Student: The target is YfbU family protein from Pseudomonas, and the binder is a nanobody. What are the sequences?
Target: MEFSKQQKLIITLLTDIHSALGIKNSVDPLLVQRLVNSDRGWALEWAYPGIFESAEETPEHVKFVADVLEMWEYLEEAVEALDENGRARLAQLSPHFGKNVVFQGFDGNNETELMATARILVNDLGRWSRFDGRDFNSHFPSEDGYRRMLEKYGEFEDHSHELSVDEIAEVLNERVHPANR
Starting nanobody, numbered sequentially along the chain: DVQLVESGGGLVNPGGSLRLSCAASGRPVNDFSSGWFRQAPGKEREFVVAINPFGRTKDAVSLEGRFTISRDNAKNTVYLQINSLRPEDTAVYYCASRYYLDRDELGKSGRYRYWGQGTLVTVSS

A model of the two together, with the target as the first chain:
């Protein structure tokens, strides 16, 4: 969903009036204004799914970030559920990542749109609320690592609901480029 | 923190109708893609019908439109309406959800995060 400059001006004026009138049980005028003016109309459909009847597909980068958030929510919860023996085995199998299984976000310098997308989905739209209040800035390029993790994760999803400790380690280890393993 | 509880299963006569409910807790159903799957004894889990947050639906072509999904946001519940019941519809029916799935992904059981315990539907022969 894209907006012309004229549409952005109209929406800005209307949302300013909406705010001044203090209308209740309606859309959030400040959220609408931010999403329109930043050209993130996809997020309006996510925020207000009963209002927009669109055949337009969700942007690929939004689908990717959603998949990353879903995978990391599972990984964090799965590791939290492990007993001491499971955690020790995970640390053995994934020495670089198995002791601190925490979603760190995207690079704020080189992955700005991915980071902004994650912040909108979590902070503005209330999805994947486990990540609420996090920085989402990993301070290093993360996209390629997450794409490798998602590919490995997808191999196991097709065969099982729950991953074993060994499978979790395999997913985590995809964060390291194959040349550096 | 999302929990799904199916209800409404039971014994029904062929040609009858049945509505299954999937009560969700923790989060509004309109925020989620929701799907119905079924598993007959000795068979693999089978896709029935699903809906994403935007109201886009997908149904299993083999079921000939006899299965309809709907949502009630006020009751935070997803429904499965089953019409023209046949003995081969006998199965445990599962409700599943995830924050977002594209229409093309709605039929893939491995993509769903949250699952109910299932409700048994038995169609007498």

Tutor: Every structure and every ranking we discuss is computed by a prediction model; no assay has measured any of it.

Student: The first edit is R56N. R56 is in CDR2, and its side chain hydrogen-bonds to the backbone of the target's S54. True or false: the R56N mutant would outperform the current lead in binding the target?

Tutor: False; the two are predicted to tie, so the starting design stays the current lead. N56 only grazes S54, and the pose shifts a little, with the binder's F54 now reaching the target's T58. The lost hydrogen bond was probably worth little, or these changes offset it.

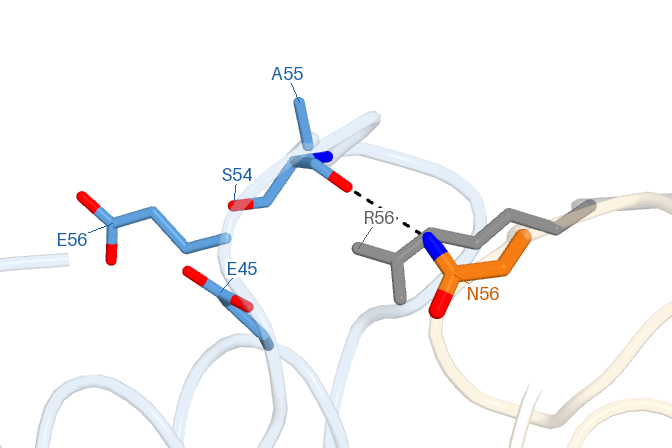
R56N beside the target's E45, S54, A55 and E56, with the old side chain gray, the new one orange and the target's residues blue. Here and below, any dashes link polar atoms that lie close in one sampled model; some don't hold up in repeat predictions, and the text doesn't count them.

Student: Next is Y99R + Y100R, in CDR3. Y99 lies against the target's R127 and W128. Y100 rests on the target's W46 and T58 and hydrogen-bonds to T58. Any binding penalty from this pair?

Tutor: Yes, a large predicted one, so the lead is unchanged. The model settles on no reliable placement for either arginine, which leaves no new contacts to read. A likely reason is that two aromatic rings are lost and positive charge arrives near the target's own R127. The pair can't say which edit costs more.

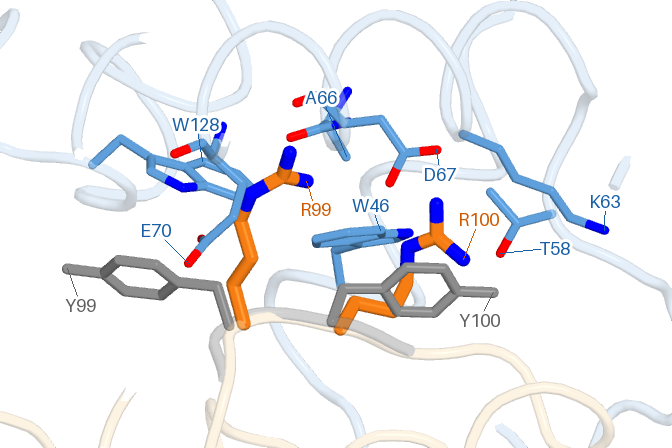
Y99R + Y100R laid onto the earlier design's pose, near the target's W46, T58, K63, D67, E70 and W128.

Student: Then take Y100E alone, at the same spot against W46 and T58. Is its effect on affinity positive, negative, or null?

Tutor: Negative, by prediction, though less severely than the double mutant. The starting design remains the lead. E100 still touches W46 and keeps a hydrogen bond to T58, so what goes missing is the aromatic ring. A charged, non-aromatic side chain is probably a poorer partner for a tryptophan.

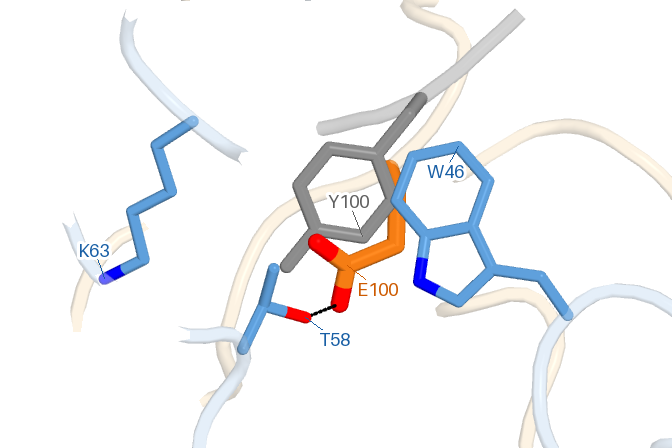
Y100E beside the target's W46, T58 and K63.

Student: Now Y99F + R113D. Y99 lies on R127 and W128. R113, also in CDR3, rests on the target's Y74 and forms a salt bridge with its E77. Should this pair be avoided?

Tutor: Yes, predicted binding drops far below the lead, which stays put. Neither new side chain gets a trustworthy position. D113 would bring negative charge to a patch that already holds E70, E73 and E77, so repulsion is a plausible cause, but Y99F could share the blame.

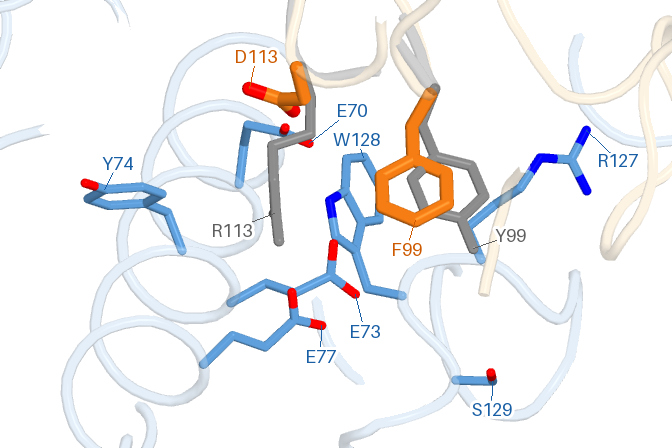
Y99F + R113D laid onto the earlier design's pose, near the target's E70, E73, E77, R127 and W128.

Student: So separate them: Y99F only, removing just the hydroxyl from the ring that sits on R127 and W128. True or false: this mutant would outperform the current lead?

Tutor: False; it is predicted to underperform, and the lead holds. The loss is smaller than for the pair, which suggests R113D adds harm of its own. F99 has no dependable pose, and Y99's listed contacts involve no hydrogen bond, so they don't explain why the hydroxyl matters.

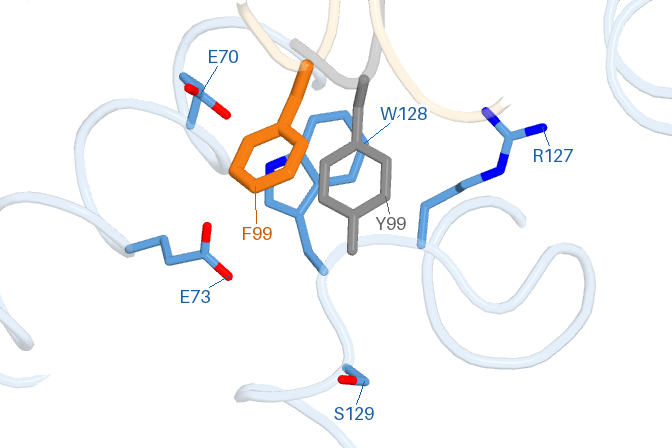
Y99F beside the target's E70, E73, R127, W128 and S129.

Student: R113K keeps the positive charge at 113, where arginine touches Y74 and bridges to E77. Any binding penalty?

Tutor: Yes, a large one in the model, and the lead is not replaced. K113 can't be placed with confidence. Since the charge is kept, charge alone seems not to be enough. Arginine's broader, flat end group may be what this spot needs.

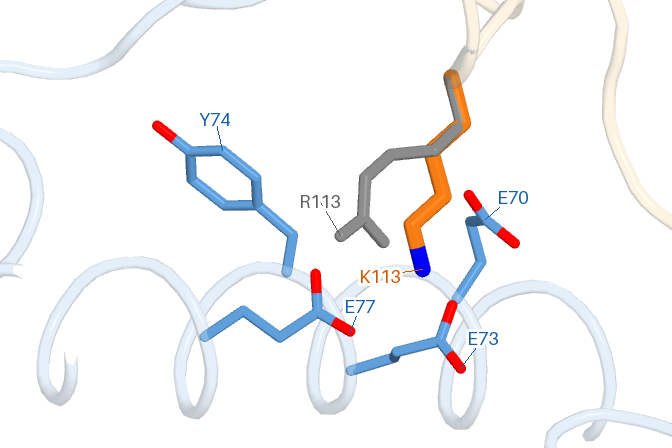
R113K laid onto the earlier design's pose, near the target's E70, E73, Y74 and E77.

Student: Next, N30P + F54Y. N30, in CDR1, has no steady contact with the target. F54, in CDR2, lies against the target's E45 and W46. Is the effect on affinity positive, negative, or null?

Tutor: Strongly negative, according to the prediction, so the starting design is still the lead. Neither residue has a reliable pose. Proline restricts the backbone and might disturb CDR1, but this pair cannot separate that from the change at 54.

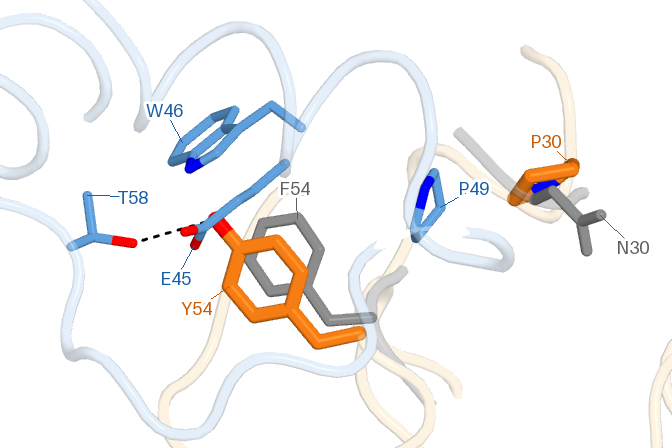
N30P + F54Y beside the target's E45, W46, P49 and T58.

Student: D102R, in CDR3, reverses a charge. D102 sits against the target's K63 and forms a salt bridge with it. Should D102R be avoided?

Tutor: Yes, predicted binding falls sharply, and the lead stays as it is. R102 has no confident placement, but the chemistry suggests a reason: arginine would face a lysine, swapping attraction for repulsion.

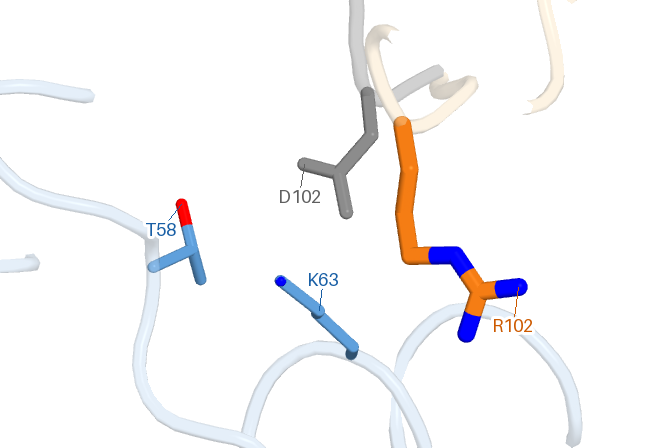
D102R beside the target's T58 and K63.

Student: Y114K comes next. Y114, in CDR3, hydrogen-bonds to the target's E73. True or false: the mutant would outperform the current lead?

Tutor: True; it is predicted to outperform it, and Y114K is carried forward. K114 shows no steady contact of its own, while the binder's Y99 gains a hydrogen bond to the backbone of the target's K63. The contacts explain this only in part; a positive charge near the acidic E73 and E77 may help at a distance.

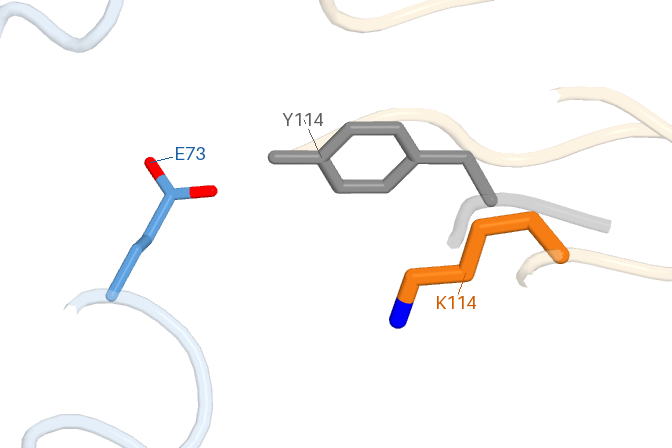
Y114K beside the target's E73.

Student: On that new lead, D31T + Y112T. D31, in CDR1, touches the target's R127 and forms a salt bridge with it. Y112, in CDR3, has no steady contact. Any binding penalty?

Tutor: Yes, a large predicted one, so the Y114K design remains the lead. Neither threonine is placed reliably. Losing the salt bridge to R127 may contribute, but Y112T could matter too, perhaps through the loop's own shape.

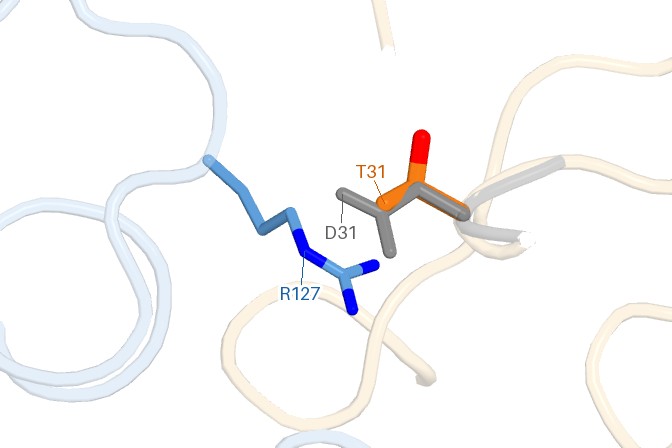
D31T laid onto the earlier design's pose, near the target's R127.

Student: Back to 113, with R113M. In the current lead, R113 lies against the target's Y153 and E157. Is the effect of R113M on affinity positive, negative, or null?

Tutor: Negative again, and by a wide margin in the prediction; the lead does not change. M113 finds no dependable pose. Methionine has length but no charge, so it probably cannot satisfy the acidic surroundings.

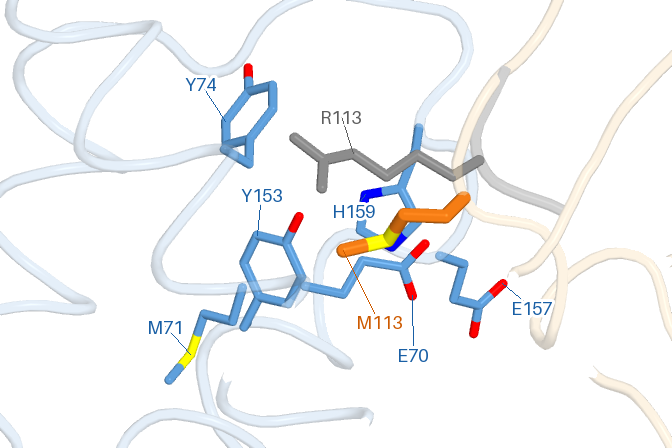
R113M beside the target's E70, Y74, Y153, E157 and H159.

Student: Now D31L + P53F. D31 has its salt bridge with R127, and P53, in CDR2, only grazes the target's P49. Should this pair be avoided?

Tutor: No, it is predicted to boost binding, and both edits join the lead. L31 rests on R127 and its backbone hydrogen-bonds to that residue, while F53 covers W46 and R127. The pose shifts, and R98 loses a salt bridge with the target's E70. The added nonpolar surface probably outweighs the lost charge pairs, though credit can't be divided between the two edits.

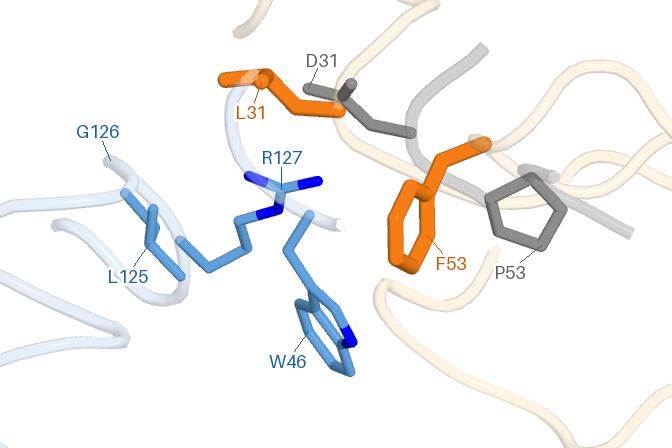
D31L + P53F beside the target's W46, L125, G126 and R127.

Student: On this lead, N30D + R113N. N30 grazes R127; R113 lies on Y74 and Y153 and hydrogen-bonds to Y153. True or false: this mutant would outperform the current lead?

Tutor: False; it is predicted to do far worse, and the lead is kept. N113 hydrogen-bonds to E70 instead, D30 holds nothing steadily, and the pose shifts so that L31 loses its backbone hydrogen bond to R127. Asparagine is shorter and uncharged, a likely handicap at 113, but N30D's share is unknown.

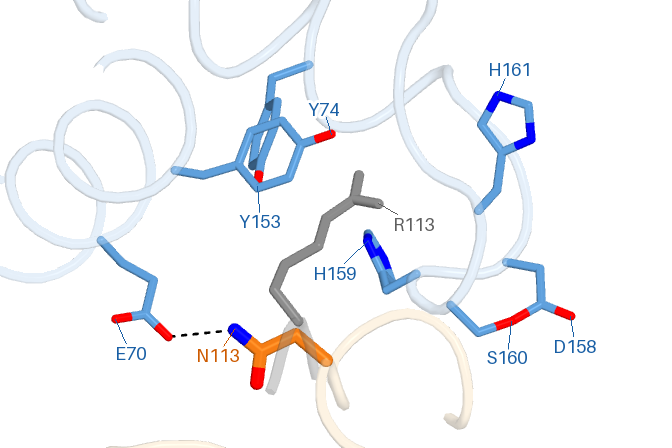
R113N beside the target's E70, Y74, Y153, D158 and H159.

Student: R56K returns to CDR2, where R56 now hydrogen-bonds to the backbone of the target's E53. Any binding penalty?

Tutor: None predicted, and no bonus either, so the lead stands. K56 merely brushes E53. As with asparagine earlier, this hydrogen bond seems dispensable.

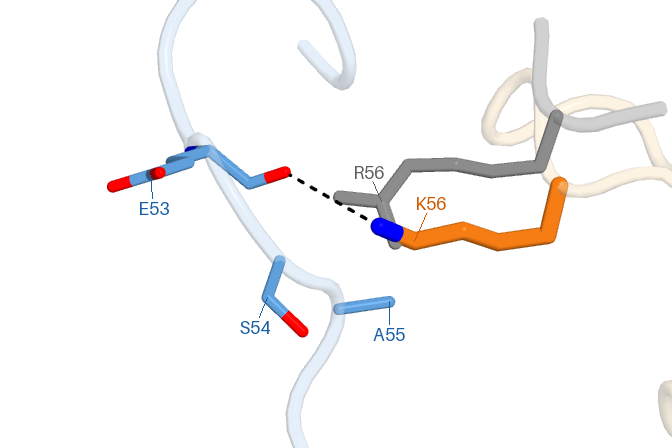
R56K beside the target's E53, S54 and A55.

Student: F54Y alone, then. F54 currently lies against E45, W46 and A55. Is the effect on affinity positive, negative, or null?

Tutor: Null, by prediction, with no change of lead. Y54 sits on E45 and P49, and the binder's R27 gains a hydrogen bond to the backbone of the target's G126. Either aromatic ring seems to serve here. That shifts suspicion for the earlier pair towards N30P, although the background has changed since.

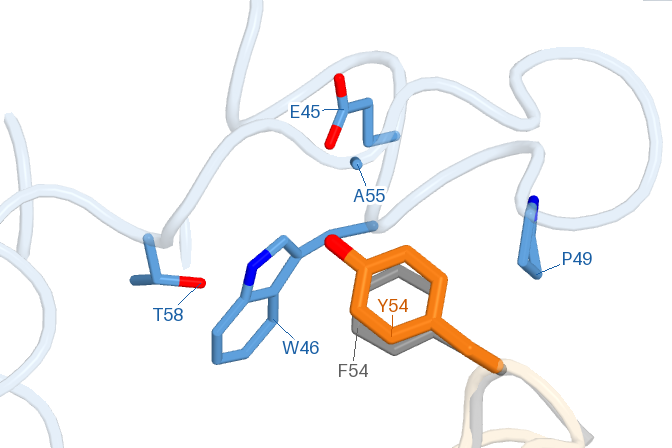
F54Y beside the target's E45, W46, P49, A55 and T58.

Student: D102T removes the charge that D102 uses to pair with K63, which it also lies against. Should it be avoided?

Tutor: No, it is predicted to improve binding, and D102T is carried forward. T102 still rests on K63, and the binder's E105 now forms a salt bridge with that lysine. A small neutral residue may suffice at 102 if E105 supplies the charge.

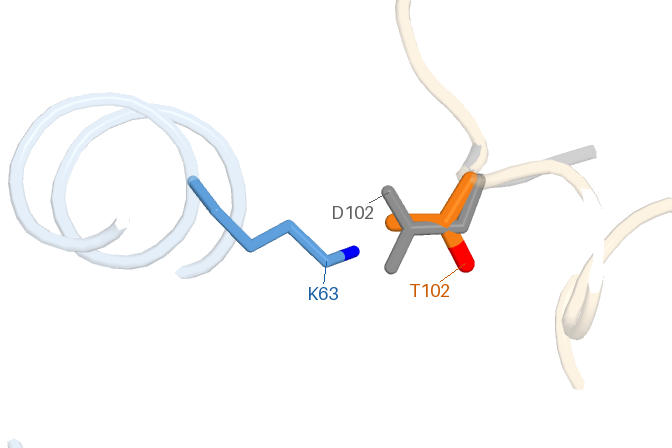
D102T beside the target's K63.

Student: R27N + F53R, on that lead. R27, in CDR1, hydrogen-bonds to the backbone of G126, and F53 covers W46 and R127. True or false: this mutant would outperform the current lead?

Tutor: False; it is predicted to fall far behind, and the lead is retained. R53 makes a salt bridge with the target's D67, but N27 holds nothing steadily and the whole pose differs. Giving up the aromatic surface at 53 is a likely cause, with R27N possibly adding to it.

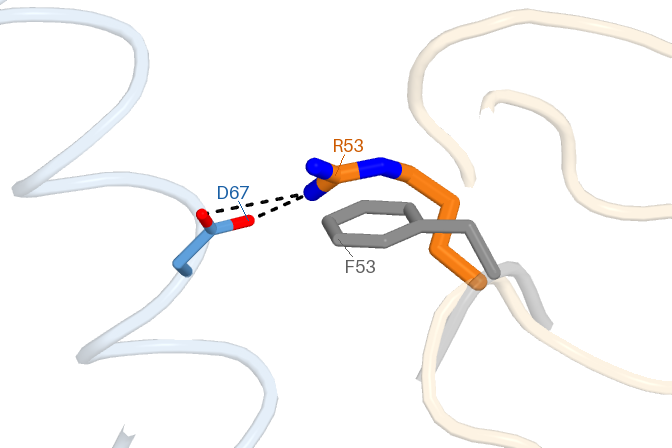
F53R near the target's D67, with the old binder laid onto the new pose.

Student: Which design is best overall, then?

Tutor: The one carrying D31L, P53F, D102T and Y114K, predicted to rank far better than the start.
Best design: DVQLVESGGGLVNPGGSLRLSCAASGRPVNLFSSGWFRQAPGKEREFVVAINFFGRTKDAVSLEGRFTISRDNAKNTVYLQINSLRPEDTAVYYCASRYYLTRDELGKSGRYRKWGQGTLVTVSS

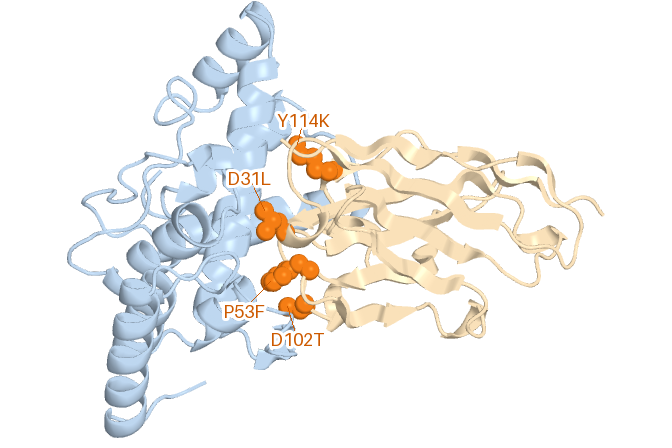
The whole final complex, target pale blue and binder pale orange, with the side chains that differ from the start as orange spheres.

Student: What does this target want from a binder?

Tutor: The predictions favor aromatic rings around W46: tyrosine at 100, phenylalanine or tyrosine at 54, and phenylalanine at 53, which arrives together with leucine at 31 against R127. They favor keeping tyrosine at 99, beside R127 and W128, since even phenylalanine costs binding.

The target's acidic side, with D67, E70, E73, E77 and E157, suits positive charge. Position 113 wants arginine specifically: lysine and methionine each fail alone, and aspartate and asparagine fail in pairs. Lysine works at 114, where the final model shows it bridging to E77.

Near K63, a small neutral threonine at 102 does best, with E105 close by; arginine there is to be avoided. Position 56 tolerates change. Edits at 27, 30 and 112 appear only in losing pairs, so leaving those residues alone is the cautious choice, not a proven need.